# Variants of a minibinder against a pyridoxamine 5'-phosphate oxidase domain protein

The target is a bacterial pyridoxamine 5'-phosphate oxidase N-terminal domain-containing protein.

Target sequence: MPRSRKQHSTLESWESRTRPARHSRPESTRLWRVFNMIDMSGQMKELVDTNHADGWTCTVGSADKDGQPQVSLKGSMMVFDSETLAYWERAKQTALENVAANPKVMVFYNNMSDRIRWRFWGTAEVHESGPIRDEVMSRTVEAELERDPDRLGVAVLVKVNKIAELAGTVLQER

Starting binder sequence: MVKKVKEIVDEMVYLLENPQFSEEMEKRVEELIFLFRRYVGSISDKNFKEFRERIIKAFEKYLKL

This is the structural model for those sequences.
Amino acid sequence: MPRSRKQHSTLESWESRTRPARHSRPESTRLWRVFNMIDMSGQMKELVDTNHADGWTCTVGSADKDGQPQVSLKGSMMVFDSETLAYWERAKQTALENVAANPKVMVFYNNMSDRIRWRFWGTAEVHESGPIRDEVMSRTVEAELERDPDRLGVAVLVKVNKIAELAGTVLQER
Amino acid sequence: MVKKVKEIVDEMVYLLENPQFSEEMEKRVEELIFLFRRYVGSISDKNFKEFRERIIKAFEKYLKL
Repeated sequence: MPRSRKQHSTLESWESRTRPARHSRPESTRLWRVFNMIDMSGQMKELVDTNHADGWTCTVGSADKDGQPQVSLKGSMMVFDSETLAYWERAKQTALENVAANPKVMVFYNNMSDRIRWRFWGTAEVHESGPIRDEVMSRTVEAELERDPDRLGVAVLVKVNKIAELAGTVLQER
Repeated sequence: MVKKVKEIVDEMVYLLENPQFSEEMEKRVEELIFLFRRYVGSISDKNFKEFRERIIKAFEKYLKL
């Protein structure tokens, strides 16, 4: 067992200046945050949130427990918060079954006009009810929500741990 | 390519384990982080994990100072 109890969790949750005093000096945590950060605010949020309207509908890759891959189009993709993507899942088919059996997913944004090609790797979490589902539904673009008039879909959150360009350059990773 | 990334990691680990706590040191470490990110897609997953682990251990020491 590492001597650093909760060190990993502590570093990620306690990097802000508001947490209780520790050995670490507050200014020394800045470099750690730069190294170990996912932050999709800014350009990533602007482009991903408009993927459907721009014609660059996002793709989600998933796999079952045996590794059989599947891809689907999810124009409802949004940057839910700086570390999390979300989408409205109205289809109760292979992609959702894959996420339930194997939560590892990859989201691909391909803007051919600006030549921006991002891959987001993360872990999916399905919300069939509750406030997170309600929030994702309320933030889902109308064009996609209209395809689910009875609102029977679910929210899928993707906690992102790696972002790279298609050509391999890693932009962010934790 | 592995050798280039190793040099980046070696310098980053050294600076974090022997910090000067200056703007110059922080700027250099930040530059090394960007270089690591730029080249890491060109090495194997095994090498990436080993290099990342070295950097994390160095940060653990740095954050205790």

All structures and binding outcomes here are computed predictions, not measurements.

## R37K

In the presence of R37K, predicted binding to the target appears greatly enhanced over the starting design. On binder helix 2, R37 hydrogen bonds to the backbone of target V34 and F35 and rests against L171. Lysine keeps both backbone bonds, adds one to target M37, and packs against F35 and Q172.

The binder also shifts, so that its V40 meets target M44 and L171 and its G41 forms a backbone hydrogen bond with target Q43. Lysine's compact charged tip may suit this cluster of backbone carbonyls, but the gain could equally come from the new pose. This variant becomes the parent, the design on which further swaps are made.

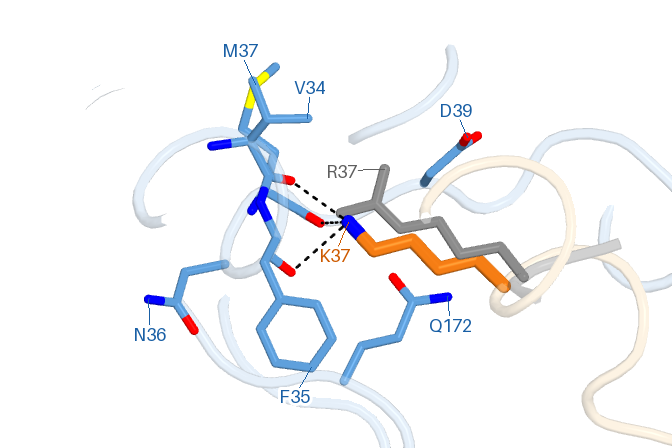
R37K with the old binder laid onto the new pose, showing the old side chain in gray, the new one in orange, and target V34, F35, N36, M37, D39 and Q172 in blue. Dashes in these pictures mark polar contacts in a single prediction; only those that persist from model to model count as bonds in the text.

## Q20K

The predicted outcome for Q20K, compared with the parent, is a wash. Position 20 lies in a binder loop, where neither glutamine nor lysine holds a steady contact with the target, so the added charge has no apparent partner. Elsewhere, binder L63 picks up a contact with target S28, to no clear benefit. The parent keeps Q20.

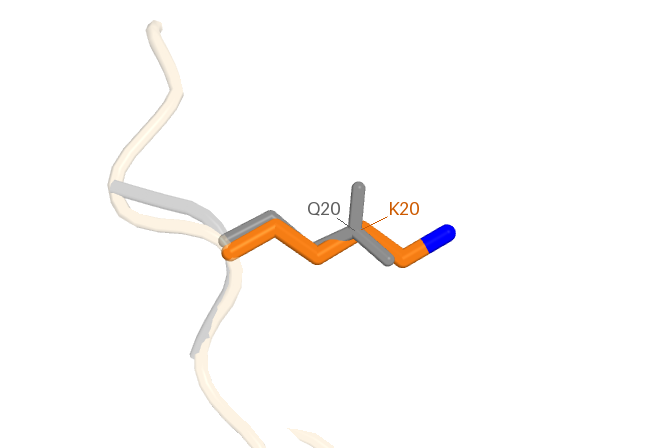
Q20K, with no target residue near enough to be drawn.

## D45S

As a result of D45S, predicted affinity increases. On binder helix 3, D45 touches and hydrogen bonds to target T169, but it also puts a negative charge close to that of target E165. Serine is neutral, and it hydrogen bonds to E165 instead. Relief of repulsion between the two carboxylates is a likely explanation, although this swap alone cannot separate that from the new bond. S45 is carried forward with K37.

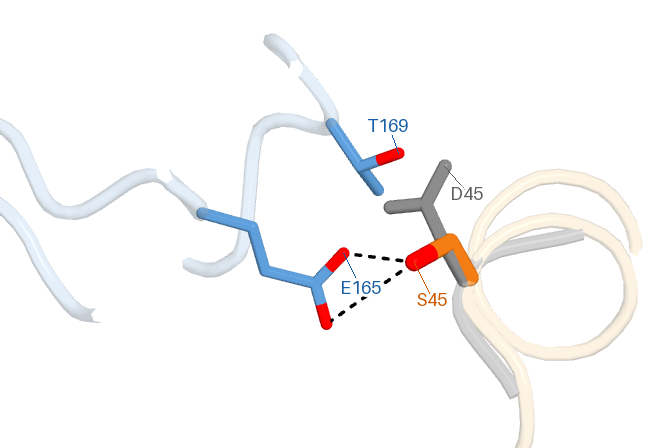
D45S beside target E165 and T169, with the old binder laid onto the new pose.

## S42Y

The S42Y variant is predicted to bind the target about as well as the parent. On binder helix 2, S42 only grazes target Q43, whereas the larger tyrosine lies against it. The pose shifts, and binder M25 reaches target L31. Extra contact need not mean a better interface, and the swap is not kept.

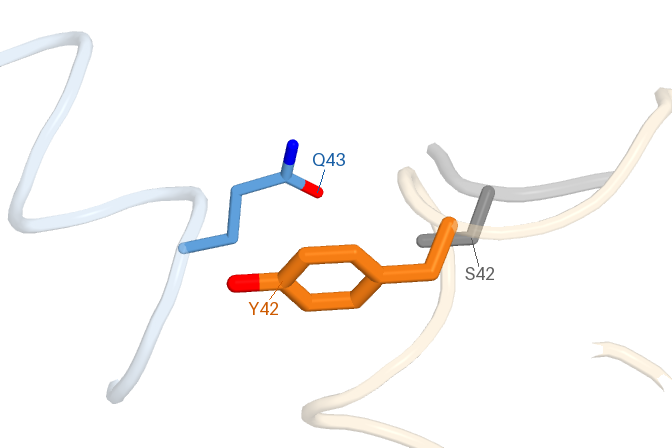
S42Y next to target Q43.

## L65R

What L65R produces in the model is essentially unaltered binding. L65, the binder's last residue, sits in a loop with no lasting target contact. Arginine just brushes target R25, a residue of like charge that offers it no salt bridge. The parent retains L65.

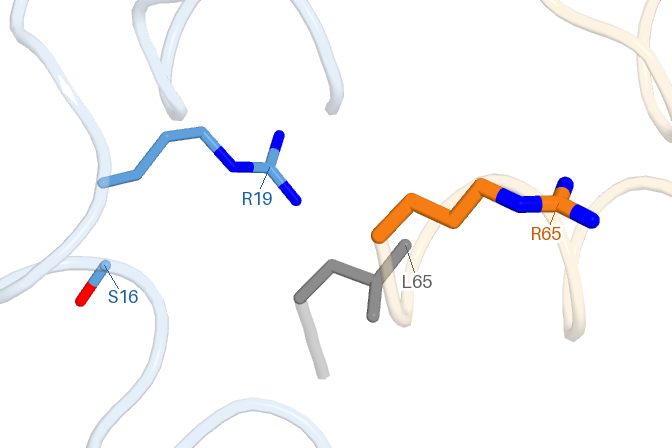
L65R with target S16 and R19.

## F48L

There is reason to expect that F48L makes binding to the target weaker. On binder helix 3, F48 leans on target L171. Leucine touches both L171 and T169, while farther along the helix binder I56 loses its contact with target F35. The cost may therefore be indirect, arising from how the helix sits, since the local contacts do not explain it. The parent is unchanged.

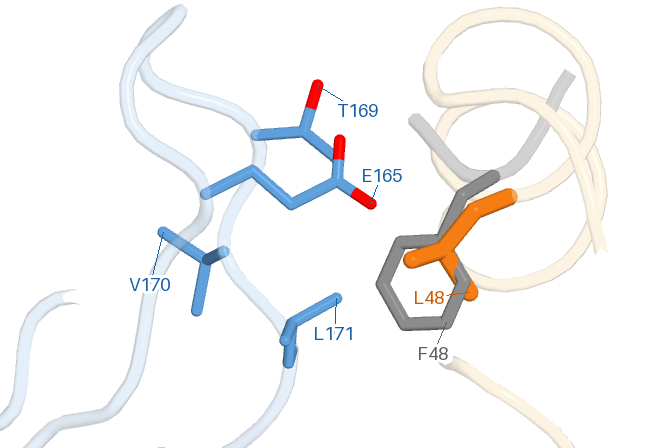
F48L among target E165, T169, V170 and L171.

## E30F/I33Y

With E30F/I33Y present, predicted binding appears greatly diminished. Both positions lie on binder helix 2, where E30 forms a salt bridge with target R30 and I33 fits against target V34 and F35. The variant cannot be placed on the target with confidence, so its contacts are unknown.

Phenylalanine cannot replace the charge pair, and tyrosine may be too bulky or polar for the hydrophobic site that isoleucine fills. Either swap or both could be responsible, and neither is kept.

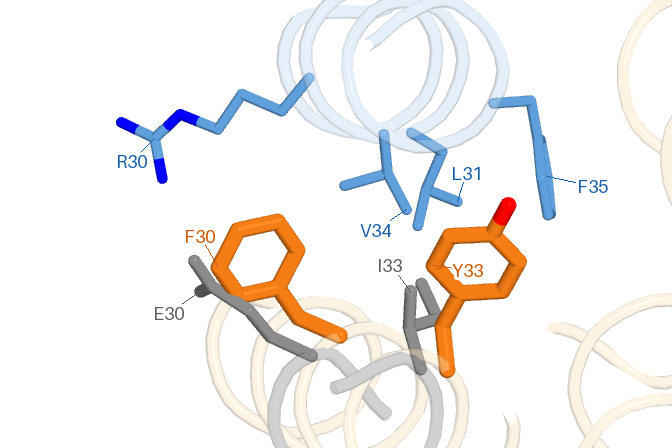
E30F/I33Y with target R30, L31, V34 and F35.

## K37L/F48A

The computed outcome for K37L/F48A, set against the parent, is a gain. Leucine at binder position 37 gives up lysine's bonds to the backbone of target V34, F35 and M37. It lies against target D39 and Q172 instead, with a backbone hydrogen bond to Q172. Alanine at binder position 48 only skims target T169 and L171.

The pose shifts again. Binder R38 now meets target D39, binder S45 hydrogen bonds to target T169, and binder R52 settles on target F35, while the bond from binder G41 to target Q43 disappears.

The new seating may outweigh the lost contacts, but neither swap can be credited alone. Since F48L by itself is a predicted loss, there is no simple rule that smaller is better at position 48. Both swaps join S45 in the new parent.

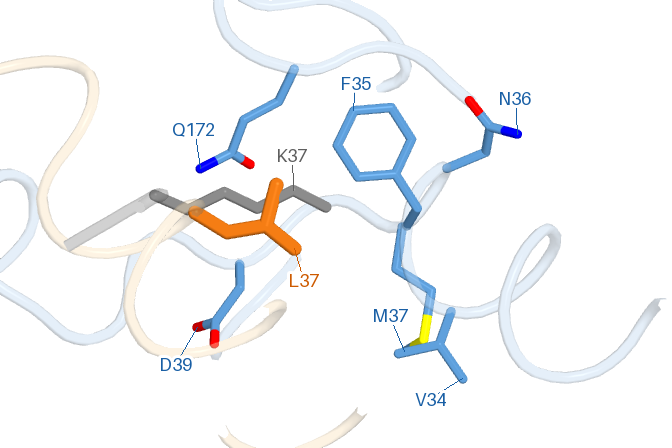
K37L with target V34, F35, N36, M37, D39 and Q172.

## S45A

After S45A, predicted affinity holds. Binder S45 hydrogen bonds to target E165 and T169, while alanine, lacking the hydroxyl, simply rests against them. These bonds thus appear dispensable, which suggests that the benefit of D45S comes mainly from removing the negative charge. Serine stays in the parent.

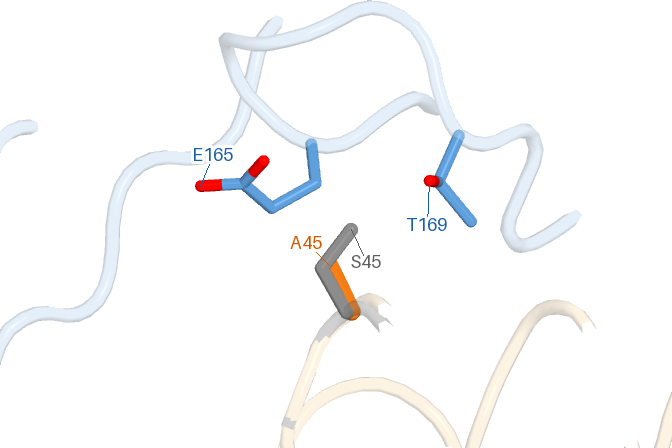
S45A beside target E165 and T169, with the old binder laid onto the new pose.

## F34A/S45D

The F34A/S45D variant is predicted to bind the target far worse. On binder helix 2, F34 covers target V34, M37 and D39, and alanine keeps none of these contacts. One turn away, binder R38 loses its packing and salt bridge with target D39 and its hydrogen bond to target S41.

Binder D45 touches target G168 and T169 and hydrogen bonds to the latter, but it returns an acid to the region of target E165. Both the missing ring and the restored charge plausibly hurt, in unknown proportions. Neither swap is carried forward.

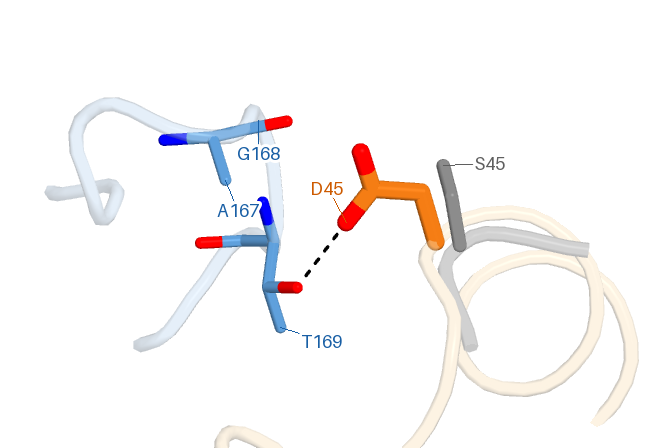
S45D with target A167, G168 and T169, the old binder laid onto the new pose.

## S45N

What S45N yields, as modelled, is binding much like the parent's. Asparagine sits against target E165 and T169 without serine's hydrogen bonds, and binder L63 loses touch with target T29. Asparagine is close to aspartate in size but neutral, so its tolerance again points to charge as aspartate's drawback. The parent keeps S45.

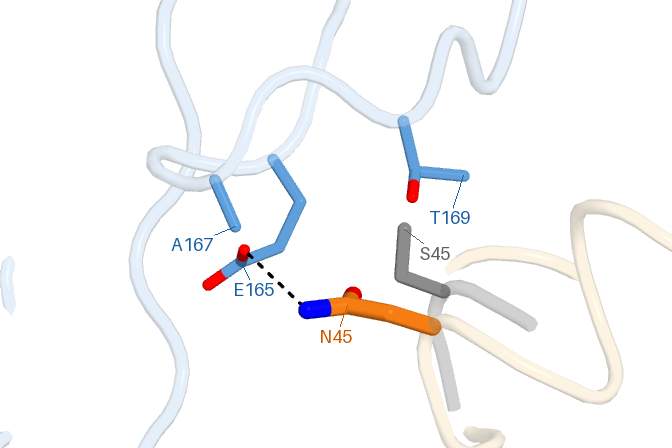
S45N with target E165, A167 and T169.

## L63E

L63E can be expected to make binding neither stronger nor weaker. Near the end of binder helix 3, L63 contacts target T29 and W32. Glutamate stays against W32, trades T29 for S28, and forms a salt bridge with target R22. Meanwhile, binder S45 loses its bond to target T169. The new charge pair may merely offset what is given up, and the swap is not adopted.

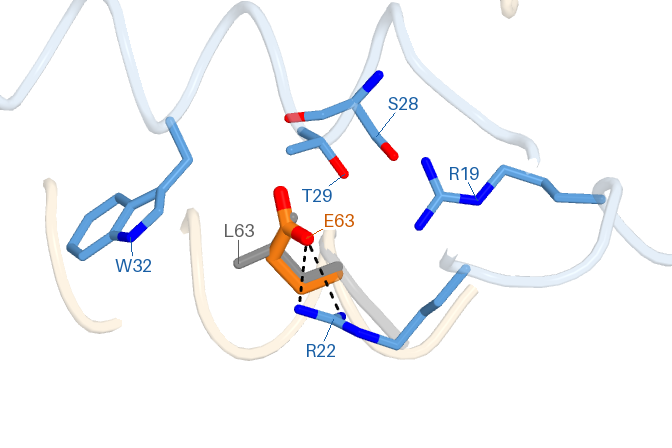
L63E with target R19, R22, S28, T29 and W32, the old binder laid onto the new pose.

## F34D/L63F

In the presence of F34D/L63F, computed binding appears sharply diminished. No reliable pose emerges, so only the parent's contacts can guide an explanation. Aspartate at binder position 34 removes the ring that covers target V34 and M37, and would place an acid near target D39. Phenylalanine at binder position 63 might crowd target T29 and W32.

Both variants that replace F34 fare very poorly, which makes it the stronger suspect, but each carries a second swap. The parent stands.

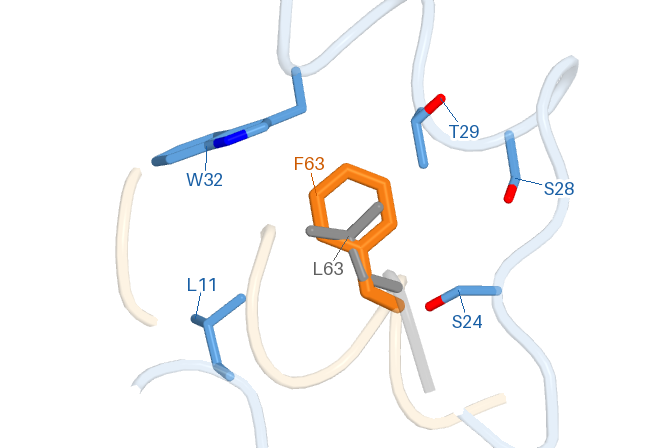
L63F with target L11, S24, S28, T29 and W32, the variant laid onto the parent's pose.

## L63M

Relative to the parent, the predicted outcome for L63M is a wash. Methionine, a flexible hydrophobic residue of similar size, meets target T29 and W32 just as leucine does. The bond from binder S45 to target T169 is lost, again without evident cost. L63 remains.

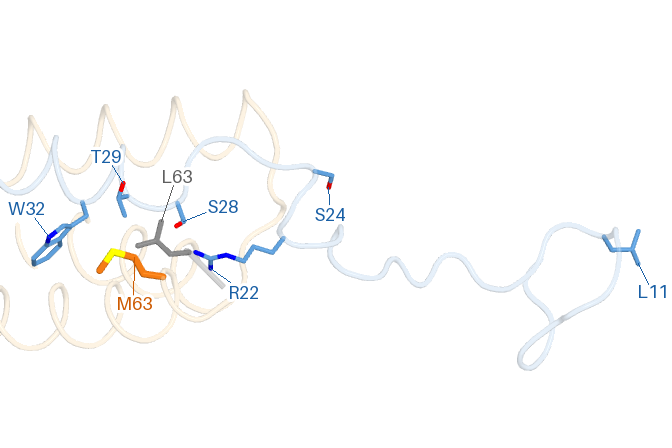
L63M with target L11, R22, S24, S28, T29 and W32.

## K64E

With K64E, modelled affinity holds. The swap reverses a charge at the end of binder helix 3, but neither side chain engages the target steadily. Charge seems to matter little here, in contrast to position 45, where a target acid is close by. The parent keeps K64.

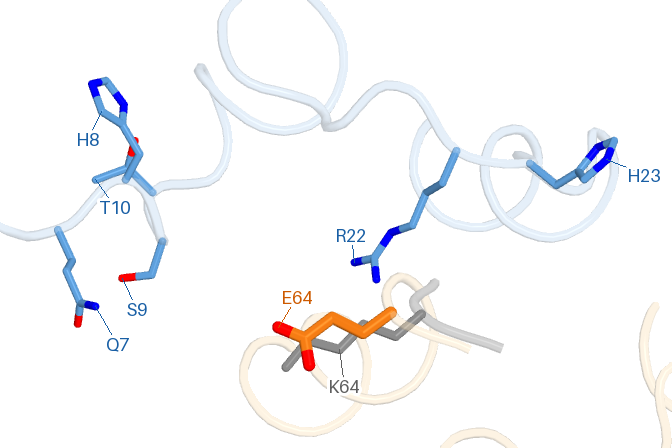
K64E with target Q7, H8, S9, T10, R22 and H23.

## V2E

The V2E variant is expected to bind the target about as well as the parent. Position 2 is on binder helix 1, away from the interface, and neither valine nor glutamate makes a lasting target contact. That probably accounts for the indifference, and the swap is not kept.

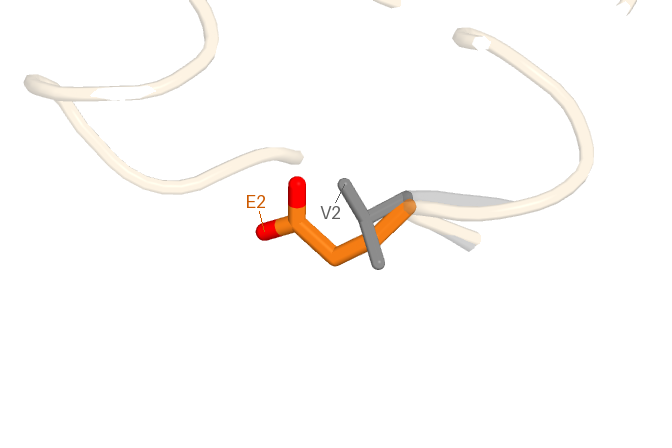
V2E with the old binder laid onto the new pose and no target residue near enough to be drawn.

## The overall best design

The best design differs from the start by R37L/D45S/F48A. It is predicted to bind far better than the start, and its interface is modelled with confidence.

Final binder sequence: MVKKVKEIVDEMVYLLENPQFSEEMEKRVEELIFLFLRYVGSISSKNAKEFRERIIKAFEKYLKL

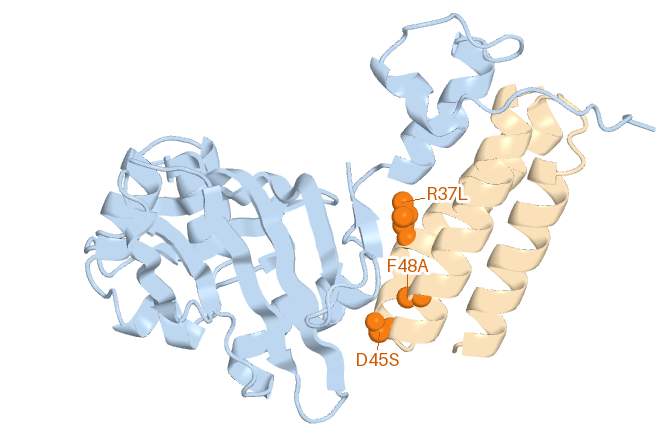
The whole final complex, with the target in pale blue, the binder in pale orange and the side chains of R37L/D45S/F48A as orange spheres.

## What this target wants from a binder

The predictions favor a hydrophobic face on binder helices 2 and 3, laid over target L31, W32, V34 and F35. Binder V29, I33, F34, F36, I55, I56, F59 and Y62 supply it with aliphatic and aromatic side chains, though most are not varied here. Complementary charges flank this face: binder E26 and E30 pair with target R30, and binder R38 with target D39.

At binder position 45, near target E165, the predictions favor a small neutral residue, with serine, alanine and asparagine serving about equally. At binder position 37, lysine is preferred to arginine, and leucine does better still when accompanied by A48. Binder position 63 accepts leucine, methionine or glutamate, all of which reach target W32. The swaps tried at binder positions 2, 20, 42, 64 and 65 make little difference.

The predictions argue against aspartate at binder position 45 and against F48L alongside K37. They also favor keeping the binder's acidic E30, aliphatic I33 and aromatic F34, with the caution that the evidence for these three comes only from paired swaps.